Nanobody designs against a Burkholderiales PAS and helix-turn-helix domain-containing protein

An aspartate in a loop near the start of the target chain was the most distinctive residue of this site, met in the starting nanobody by a serine, a lysine, an asparagine and a phenylalanine. The target was a PAS and helix-turn-helix domain-containing protein from Burkholderiales, possibly only part of the full protein. Every structure and binding outcome described here was computed, and none was measured.

Target sequence: MCISVDRVIQCANEALASMFGYACPALDGQSFQVLYPTVAEFLRTGERIVPIMSAKGRYSDERIMRRANGELFWCHVSGRALDPQQALGAGVWTFEDVSEKRPVTAELTPREREIAALLVEGKTSKMIARETDLSPRTVEMYRAKLMRKFSASTSTELVHKLMGVTR

Starting nanobody: EVQLVESGGGLVQPGGSLRLSCTTSTSLRLASKAGWYRQAPGKQRELVASINFAGITEYADSMKGRFTISRDNARNTVFLEMNNLTTEDTAVYYCNARIAPNGRRIEDYWGQGTQVTVSS

The two are predicted to dock like this:
């Protein structure tokens, strides 16, 4: 886990550093940006988190993140604001590596990864369009691309494969 | 390289107002925090106001109620509205942003400063 201020890691424990492939204390003083596959994903995730943290003082999701060596992996992320009125100001963040249960098996674009994460959360195309500021038509285009990459015939089958179904 | 460019400084009478602007060469959305500092002759640089990526603001006590910081991510610009200025507000005002460009370590970037002079 780590403590953050303004999306900057103040101190990370050895477990977090090891999970992401960093030597402790190499994450201290680093932006959360280094843990994301791309800058765009870092920025858009922050925009999605702010209203939830402001309203509830806590946030959780599952998303694809990046280790120091460039490996992408599914991660369960939970956060708690120290002051609910200062969203993502000071917070405590925990990370759980779920790659053993849910391996990254396809090469996805930044938008495909974001759509995949929202599908795993059970969100509809309409909800995804609203949260990503995309048209529903564009979201359906990304869903079709994901279905092709995962060889899924239905949206239900796609979600099942994204969740890491046993073969 | 990240560059910050200030504008809006100048000469103003006591009780007057000024609006400072700071434009960043990179996306301001990448800034964890941005703000304004000032340095009067013979004094140390001091925080005036800051605003983080989520819009949370911080003001030095002497500026509370007189100064307002804001940001416009679309224009990559941070603003400082200064009202009810006094001669004690005479200083060079510096824009600051804390940014990790291209996933590097977070660092502070500074503008060249803009002079604000409050004089009758």
């Amino acid at each position: 886990m780590c403590i953050s201020v303004d999306r900057v890691i103040q101190c990370a424990n050895e477990a977090l550093a090891s999970m992401f492939g960093y030597a402790c204390p190499a994450l201290d003083g680093q932006s959360f940006q280094v843990l994301y596959p791309t800058v765009a994903e870092f920025l858009r995730t922050g925009e999605r988190i702010v209203p939830i943290m402001s309203a509830k003082g806590r946030y959780s999701d599952e998303r694809i993140m990046r280790r120091a060596n460039g490996e992408l992996f599914w991660c369960h992320v939970s956060g708690r604001a120290l002051d609910p009125q200062q969203a993502l100001g000071a917070g405590v963040w925990t990370f759980e590596d779920v790659s053993e249960k849910r391996p990254v098996t396809a090469e996805l674009t930044p938008r495909e990864r974001e759509i995949a994460a929202l599908l795993v959360e059970g969100k509809t195309s309409k909800m995804i369009a609203r949260e990503t500021d995309l048209s529903p038509r564009t979201v359906e285009m990304y869903r079709a691309k994901l279905m092709r990459k995962f060889s899924a015939s239905t949206s239900t089958e796609l979600v099942h494969k994204l969740m890491g179904v046993t073969r | 390289e990240v560059q910050l460019v200030e504008s809006g400084g100048g000469l103003v009478q006591p009780g007057g107002s000024l609006r400072l602007s700071c434009t960043t060469s990179t996306s301001l959305r990448l800034a964890s925090k941005a703000g304004w500092y000032r340095q009067a002759p013979g004094k140390q640089r001091e925080l005036v106001a800051s605003i983080n990526f989520a819009g949370i603001t911080e003001y030095a006590d002497s500026m509370k109620g007189r100064f307002t910081i804001s940001r416009d991510n679309a224009r990559n610009t941070v603003f400082l509205e200064m009202n009810n200025l006094t001669t004690e507000d005479t200083a060079v005002y510096y824009c600051n942003a804390r940014i990790a460009p291209n996933g590097r370590r977070i660092e502070d970037y500074w503008g060249q400063g803009t002079q604000v002079t409050v004089s009758s």

Positions are numbered sequentially along each chain, with no antibody numbering scheme. The aspartate was target D6. Around it, the binder's CDR1 reached target L43 and E47 on a helix, CDR2 reached V50, R7, Q86 and L88, and CDR3 lay against V8, D28 and G29. Each design was made from the running best and compared with it, and all mutations were in the binder.

1. I56E, in CDR2, made the modelled interaction far weaker. The isoleucine had rested against target Q86, and with glutamate the nanobody could not be placed reliably. Trading a nonpolar contact for a charge that is costly to take out of water may have been too much for this version of the interface. The starting design remained the running best.

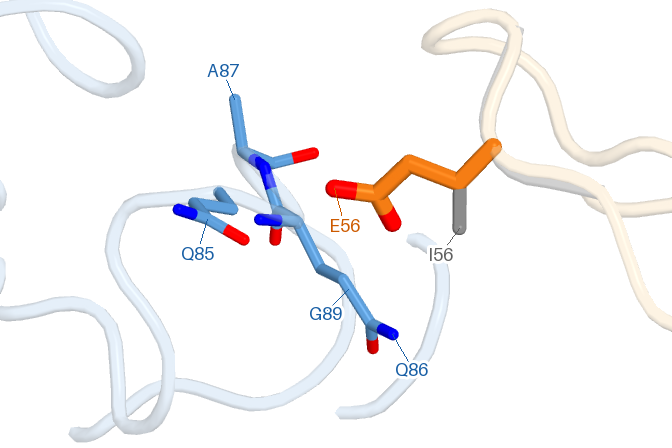
I56E near target Q86, A87 and G89, with the old side chain gray, the new one orange and target residues blue. Throughout, dashed lines are the polar contacts of just the one model drawn; the text counts only contacts that most of the models share.

2. I56Q, at the same CDR2 position, lowered predicted affinity. The isoleucine's contact with target Q86 again gave way to an uncertain binding mode. Glutamine is polar but neutral, so charge alone was unlikely to explain both results. The mutation was dropped.

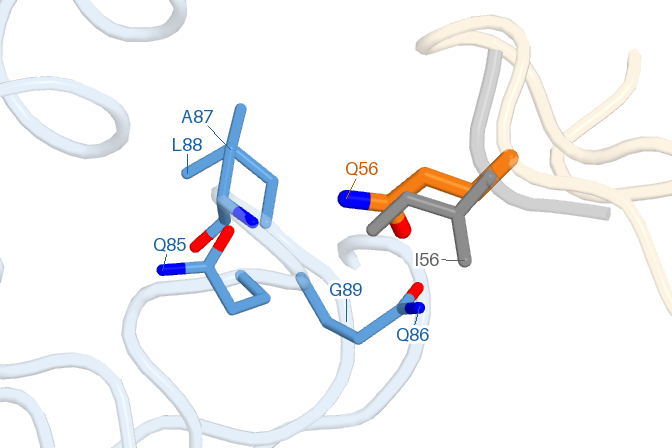
I56Q beside the target stretch from Q85 to G89.

3. With F53W, in CDR2, predicted affinity increased. The phenylalanine had touched target D6, R7 and L88. Tryptophan kept these, extended to G46 and V50 on the helix, and hydrogen-bonded to the L88 backbone. Its larger ring and NH donor appeared to suit a spot offering both nonpolar surface and a backbone partner. Binder N52 also gained a hydrogen bond to the L88 backbone, and binder I106 a backbone hydrogen bond with target G29. This became the running best.

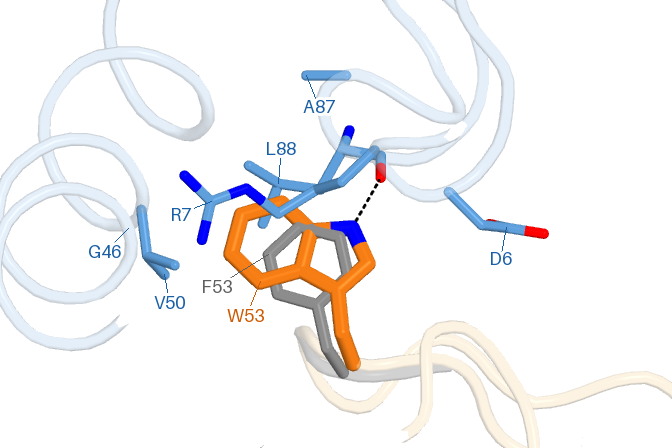
F53W among target D6, R7, G46, V50 and L88.

4. N102L, in CDR3, left predicted affinity about the same. Asparagine and leucine each only grazed target Q33, so the added nonpolar surface probably had little to cover. The backbone bond between binder I106 and target G29 disappeared without evident cost. N102 was kept.

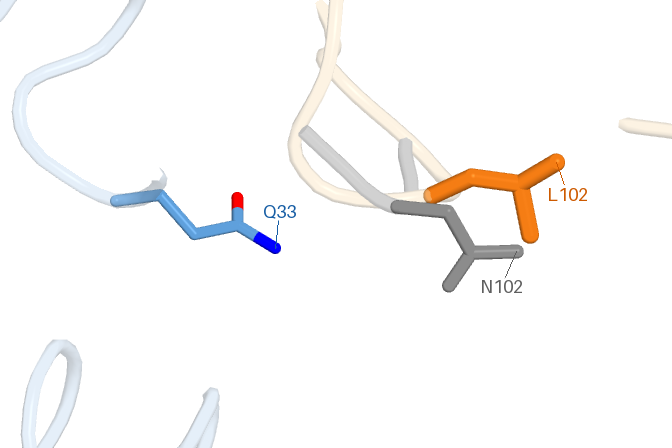
N102L next to target Q33.

5. After I106R, in CDR3, the modelled interaction was much weaker. The isoleucine had lain against target V8, with its backbone bonded to G29, and the arginine variant had no dependable placement. A long, charged side chain was presumably a poor partner for that small hydrophobic strand residue. It was not carried forward.

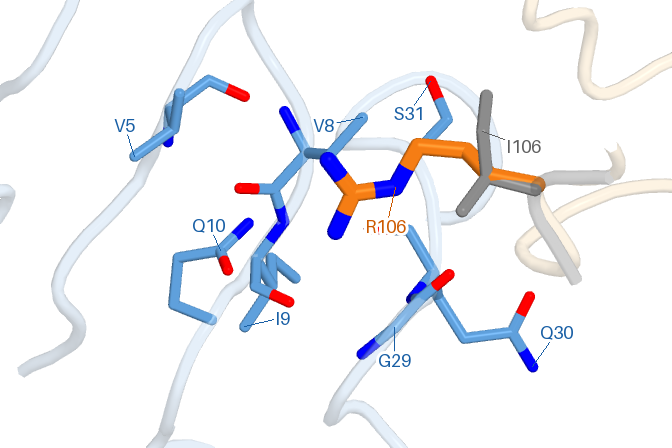
I106R near target V8, G29, Q30 and S31.

6. Predicted affinity decreased with R29V, in CDR1. The arginine had leaned on target L43 while forming a salt bridge with E47. Valine preserved the L43 contact but could not pair with the glutamate, which suggested that the charge mattered. R29 stayed.

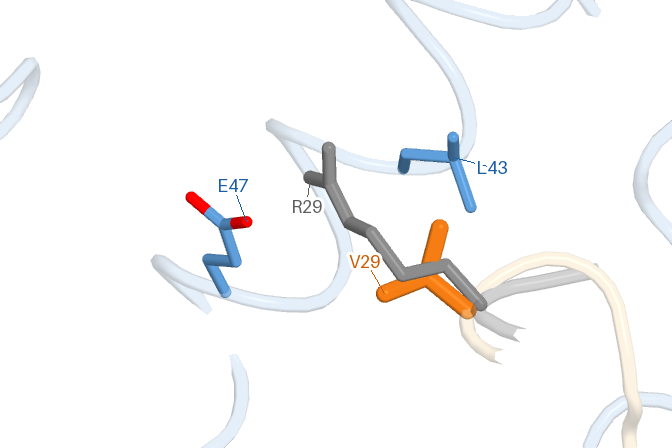
R29V facing target L43 and E47.

7. K33R, in CDR1, strengthened the modelled interaction. Lysine and arginine both formed a salt bridge with target D6, so the contacts did not explain the gain. Arginine's flat guanidinium group can engage both oxygens of a carboxylate, and a better geometry was one possible reason. The design, carrying W53 and R33, became the running best.

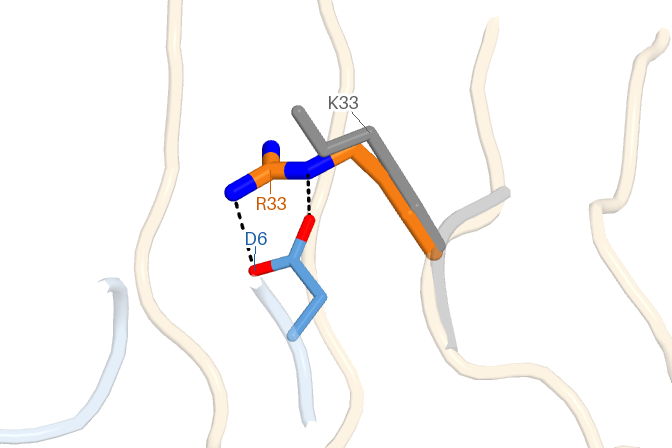
K33R with target D6.

8. A54V, in CDR2, gave a lower predicted affinity. The alanine by now sat against target L88, as did the valine. Binder N52 lost its hydrogen bond to the L88 backbone, while binder R105 picked up a contact with target Q30. The branched side chain may have nudged CDR2 out of a close fit. Alanine was retained.

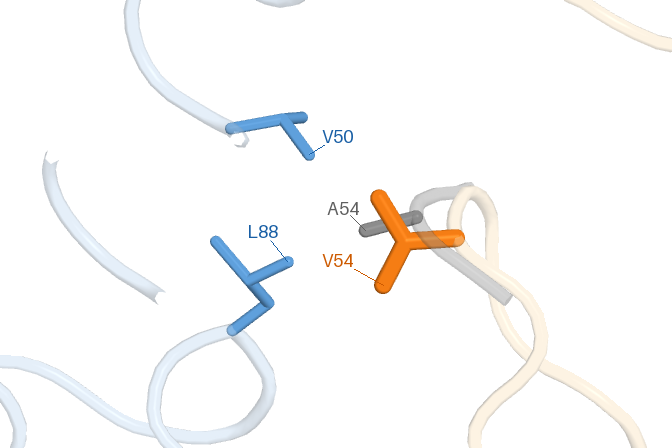
A54V beside target V50 and L88.

9. S32Q, in CDR1, weakened the modelled interaction. The serine had touched target D6, and glutamine reached both D6 and V8. The added contact was thus no guide to the outcome; possibly a long polar side chain was awkward to bury beside a valine. The running best was unchanged.

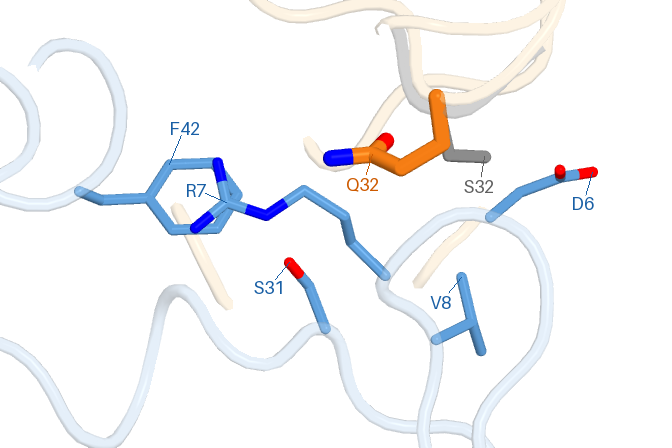
S32Q near target D6, R7 and V8.

10. I56S in CDR2, together with A100S and R104Q in CDR3, made no clear difference to predicted affinity. Binder I56 had been touching target Q86 and L88, whereas serine held no lasting contact, and binder W53 lost its packing against L88. Binder A100's backbone hydrogen bond to target Q33 gave way to glancing contacts with S31 and Q33. Position 104 only brushed target Q30, before and after. Either these losses mattered little or the mutations offset one another. None was kept from this design.

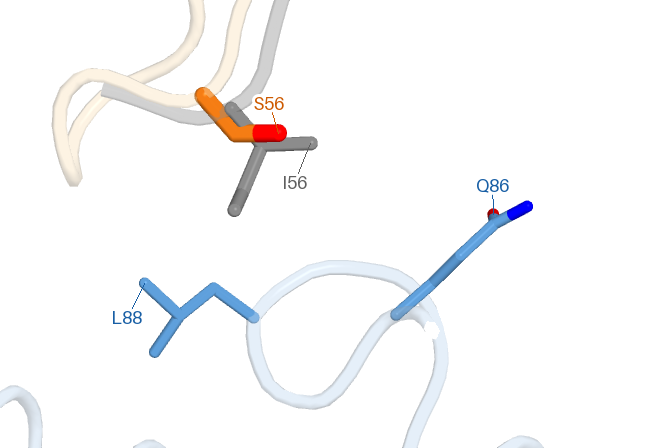
I56S near target Q86 and L88.

11. With I106V, in CDR3, the modelled interaction was essentially unchanged. Isoleucine had contacted target V8. Valine did too, added S31, and restored the backbone hydrogen bond with target G29, which the running best lacked. Either branched hydrophobic residue seemed adequate beside V8, and the running best stood.

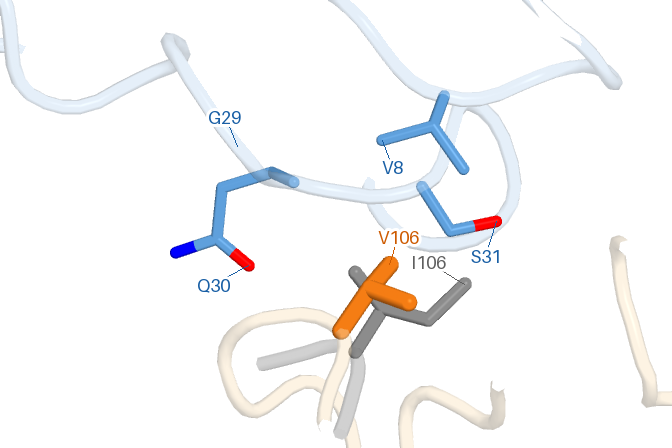
I106V among target V8, G29, Q30 and S31.

12. R29T, in CDR1, decreased predicted affinity. Threonine gave up the arginine's salt bridge with target E47 and scarcely reached L43. As with valine, a short neutral side chain apparently could not replace one that offered both reach and positive charge. Arginine remained.

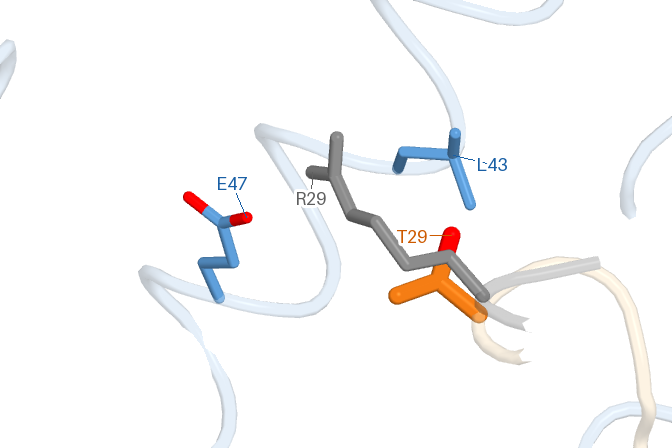
R29T opposite target L43 and E47.

13. Predicted affinity was lower with L30Y, in CDR1. Leucine had rested on target L43, and tyrosine spread across both L43 and V39. The contacts gave no clear reason for the decline, though a rigid ring with a hydroxyl may have fitted this aliphatic helix surface less well. The mutation was set aside.

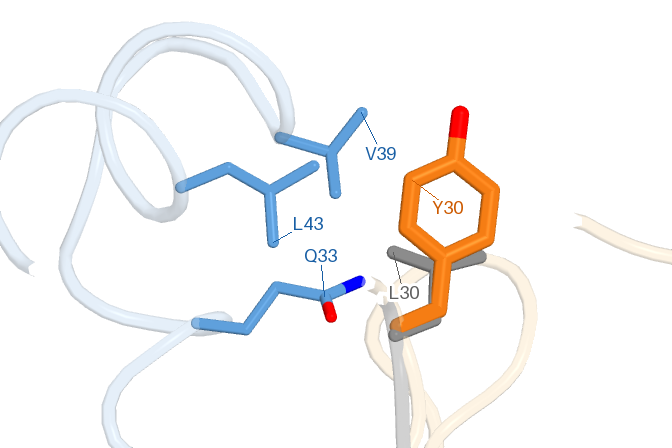
L30Y near target Q33, V39 and L43.

14. Combining L30Y in CDR1 with R104F and I106L in CDR3 made the modelled interaction far weaker. The original residues had met target L43, the edge of Q30, and V8, respectively, but the variant settled into no trustworthy pose. L30Y had been unfavorable alone, yet the larger drop could not be assigned to any one mutation. All were discarded.

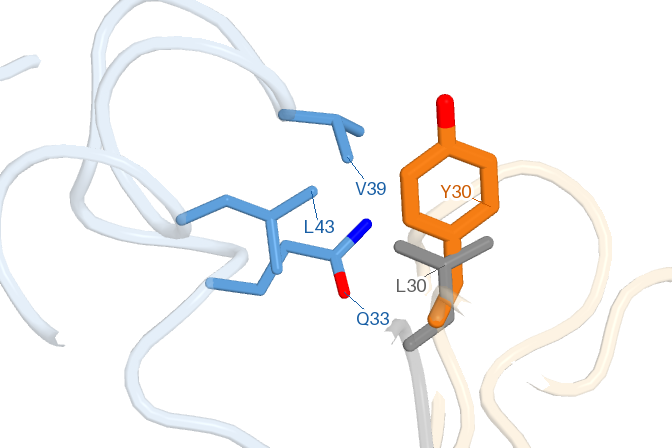
L30Y with target Q33, V39 and L43.

15. G103H, in CDR3, held predicted affinity roughly level. Glycine had only skimmed target Q33 and V34. Histidine made fuller contact with Q33 and V39, and binder R105 gained a hydrogen bond to the backbone of target A26. Losing glycine's backbone freedom may have cancelled these additions. G103 stayed.

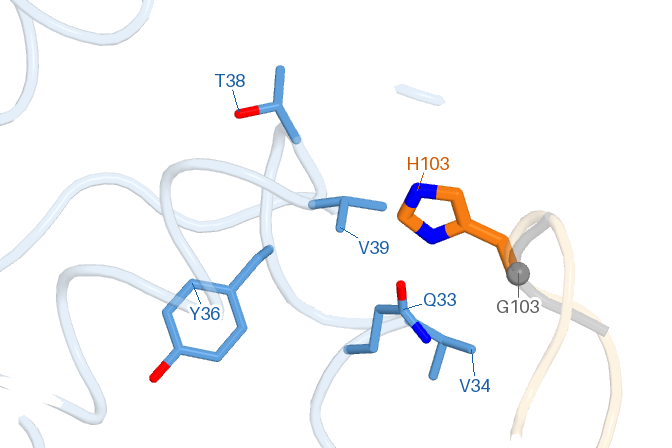
G103H near target Q33, V34 and V39.

16. I56E in CDR2, with A100S and I106V in CDR3, increased predicted affinity. The glutamate kept the isoleucine's contacts with target Q86 and L88 and added hydrogen bonds to the backbone of A87, L88 and G89, plausibly because a carboxylate suits a run of backbone NH groups. Binder T57 gained a backbone hydrogen bond to target Q86. Binder S100 traded the alanine's backbone bond to target Q33 for light contact with S31 and Q33. Binder V106 kept target V8 and added S31 and the backbone bond with G29.

I56E had been very unfavorable in the starting design, so its effect seemed to depend on context, which now included W53, R33 and the accompanying mutations. I106V alone had been neutral, but no variant isolated the source of the gain. All three were carried forward in the new running best.

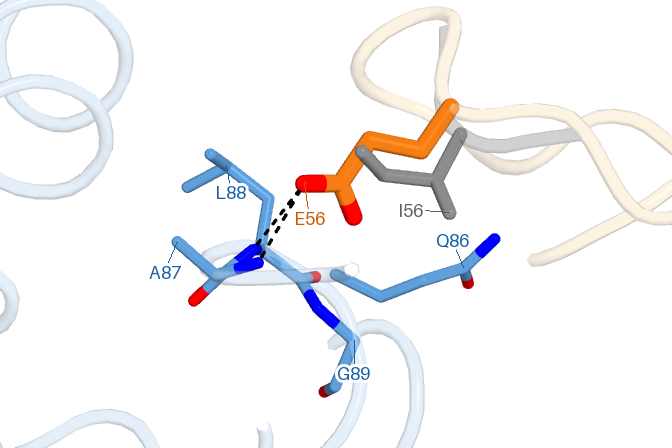
I56E beside target Q86, A87, L88 and G89.

17. R104Y, in CDR3, sharply lowered predicted affinity. The arginine had made only marginal contact with target Q30, yet the tyrosine variant could not be positioned with confidence. That contact did not explain so large an effect. An aromatic ring here, also present in design 14, may have disturbed the shape of CDR3. R104 was retained.

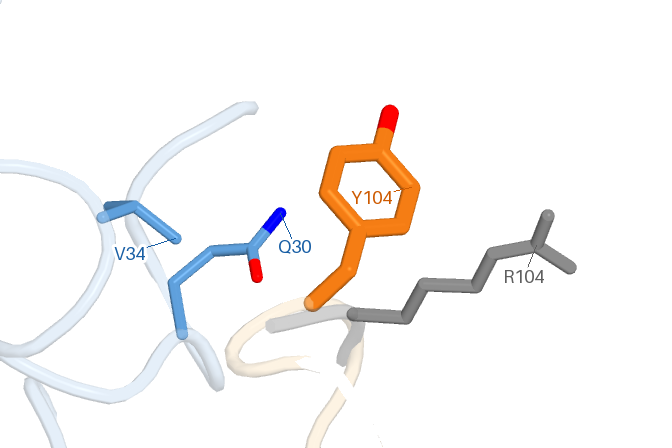
R104Y near target Q30 and V34.

18. With R33Q in CDR1 and S100T and R105D in CDR3, the modelled interaction became much weaker. Binder R33 had formed the salt bridge with target D6, S100 had grazed target S31 and Q33, and R105 had hydrogen-bonded to the backbone of target D28. No reliable pose remained. Removing the charge partner of D6 and putting an acid near D28 were both plausible causes, but they were not tested separately. The running best was kept.

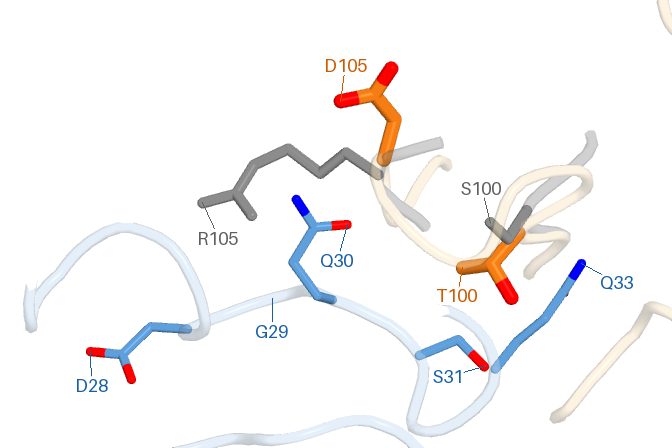
S100T and R105D near target D28, G29, S31 and Q33.

Design 16 was the best overall, differing from the start by K33R, F53W, I56E, A100S and I106V. Its predicted affinity was far higher, and its interface was modelled with confidence.

Final nanobody: EVQLVESGGGLVQPGGSLRLSCTTSTSLRLASRAGWYRQAPGKQRELVASINWAGETEYADSMKGRFTISRDNARNTVFLEMNNLTTEDTAVYYCNARISPNGRRVEDYWGQGTQVTVSS

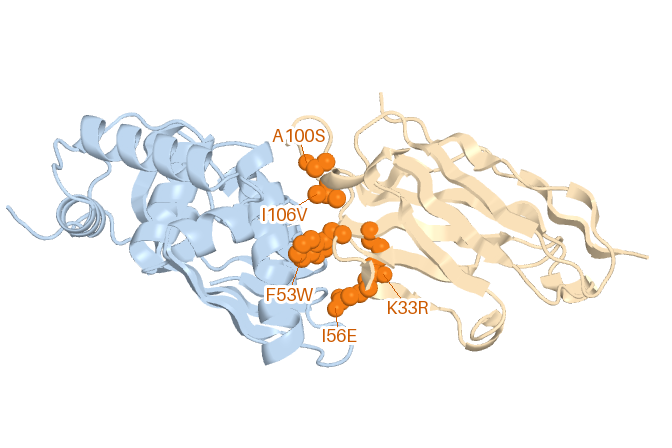
The final complex, with the target pale blue, the binder pale orange and side chains that differ from the start as orange spheres.

The predictions favored a binder that met the target's acids with arginines: at position 33 for target D6, and at position 29 for target E47 and its neighbor L43. They favored tryptophan at binder position 53, spanning target D6, R7, G46, V50 and L88. Compact residues suited the surrounding binder positions, with serine at 32, alanine at 54, leucine at 30, and valine or isoleucine at 106 against target V8. Glutamate at binder position 56 engaged the target backbone from A87 to G89, but was favored only in combination with other mutations. Binder N52 and R105, bonded to target D6 and the D28 backbone, stayed in place throughout the running best, though neither was tested alone.

The predictions argued against short neutral residues at binder position 29, the bulkier replacements tried at 30, 32 and 54, arginine at 106, and tyrosine or possibly other aromatics at 104. The changes tried at 102 and 103 offered no advantage, and added contacts alone did not reliably raise predicted affinity.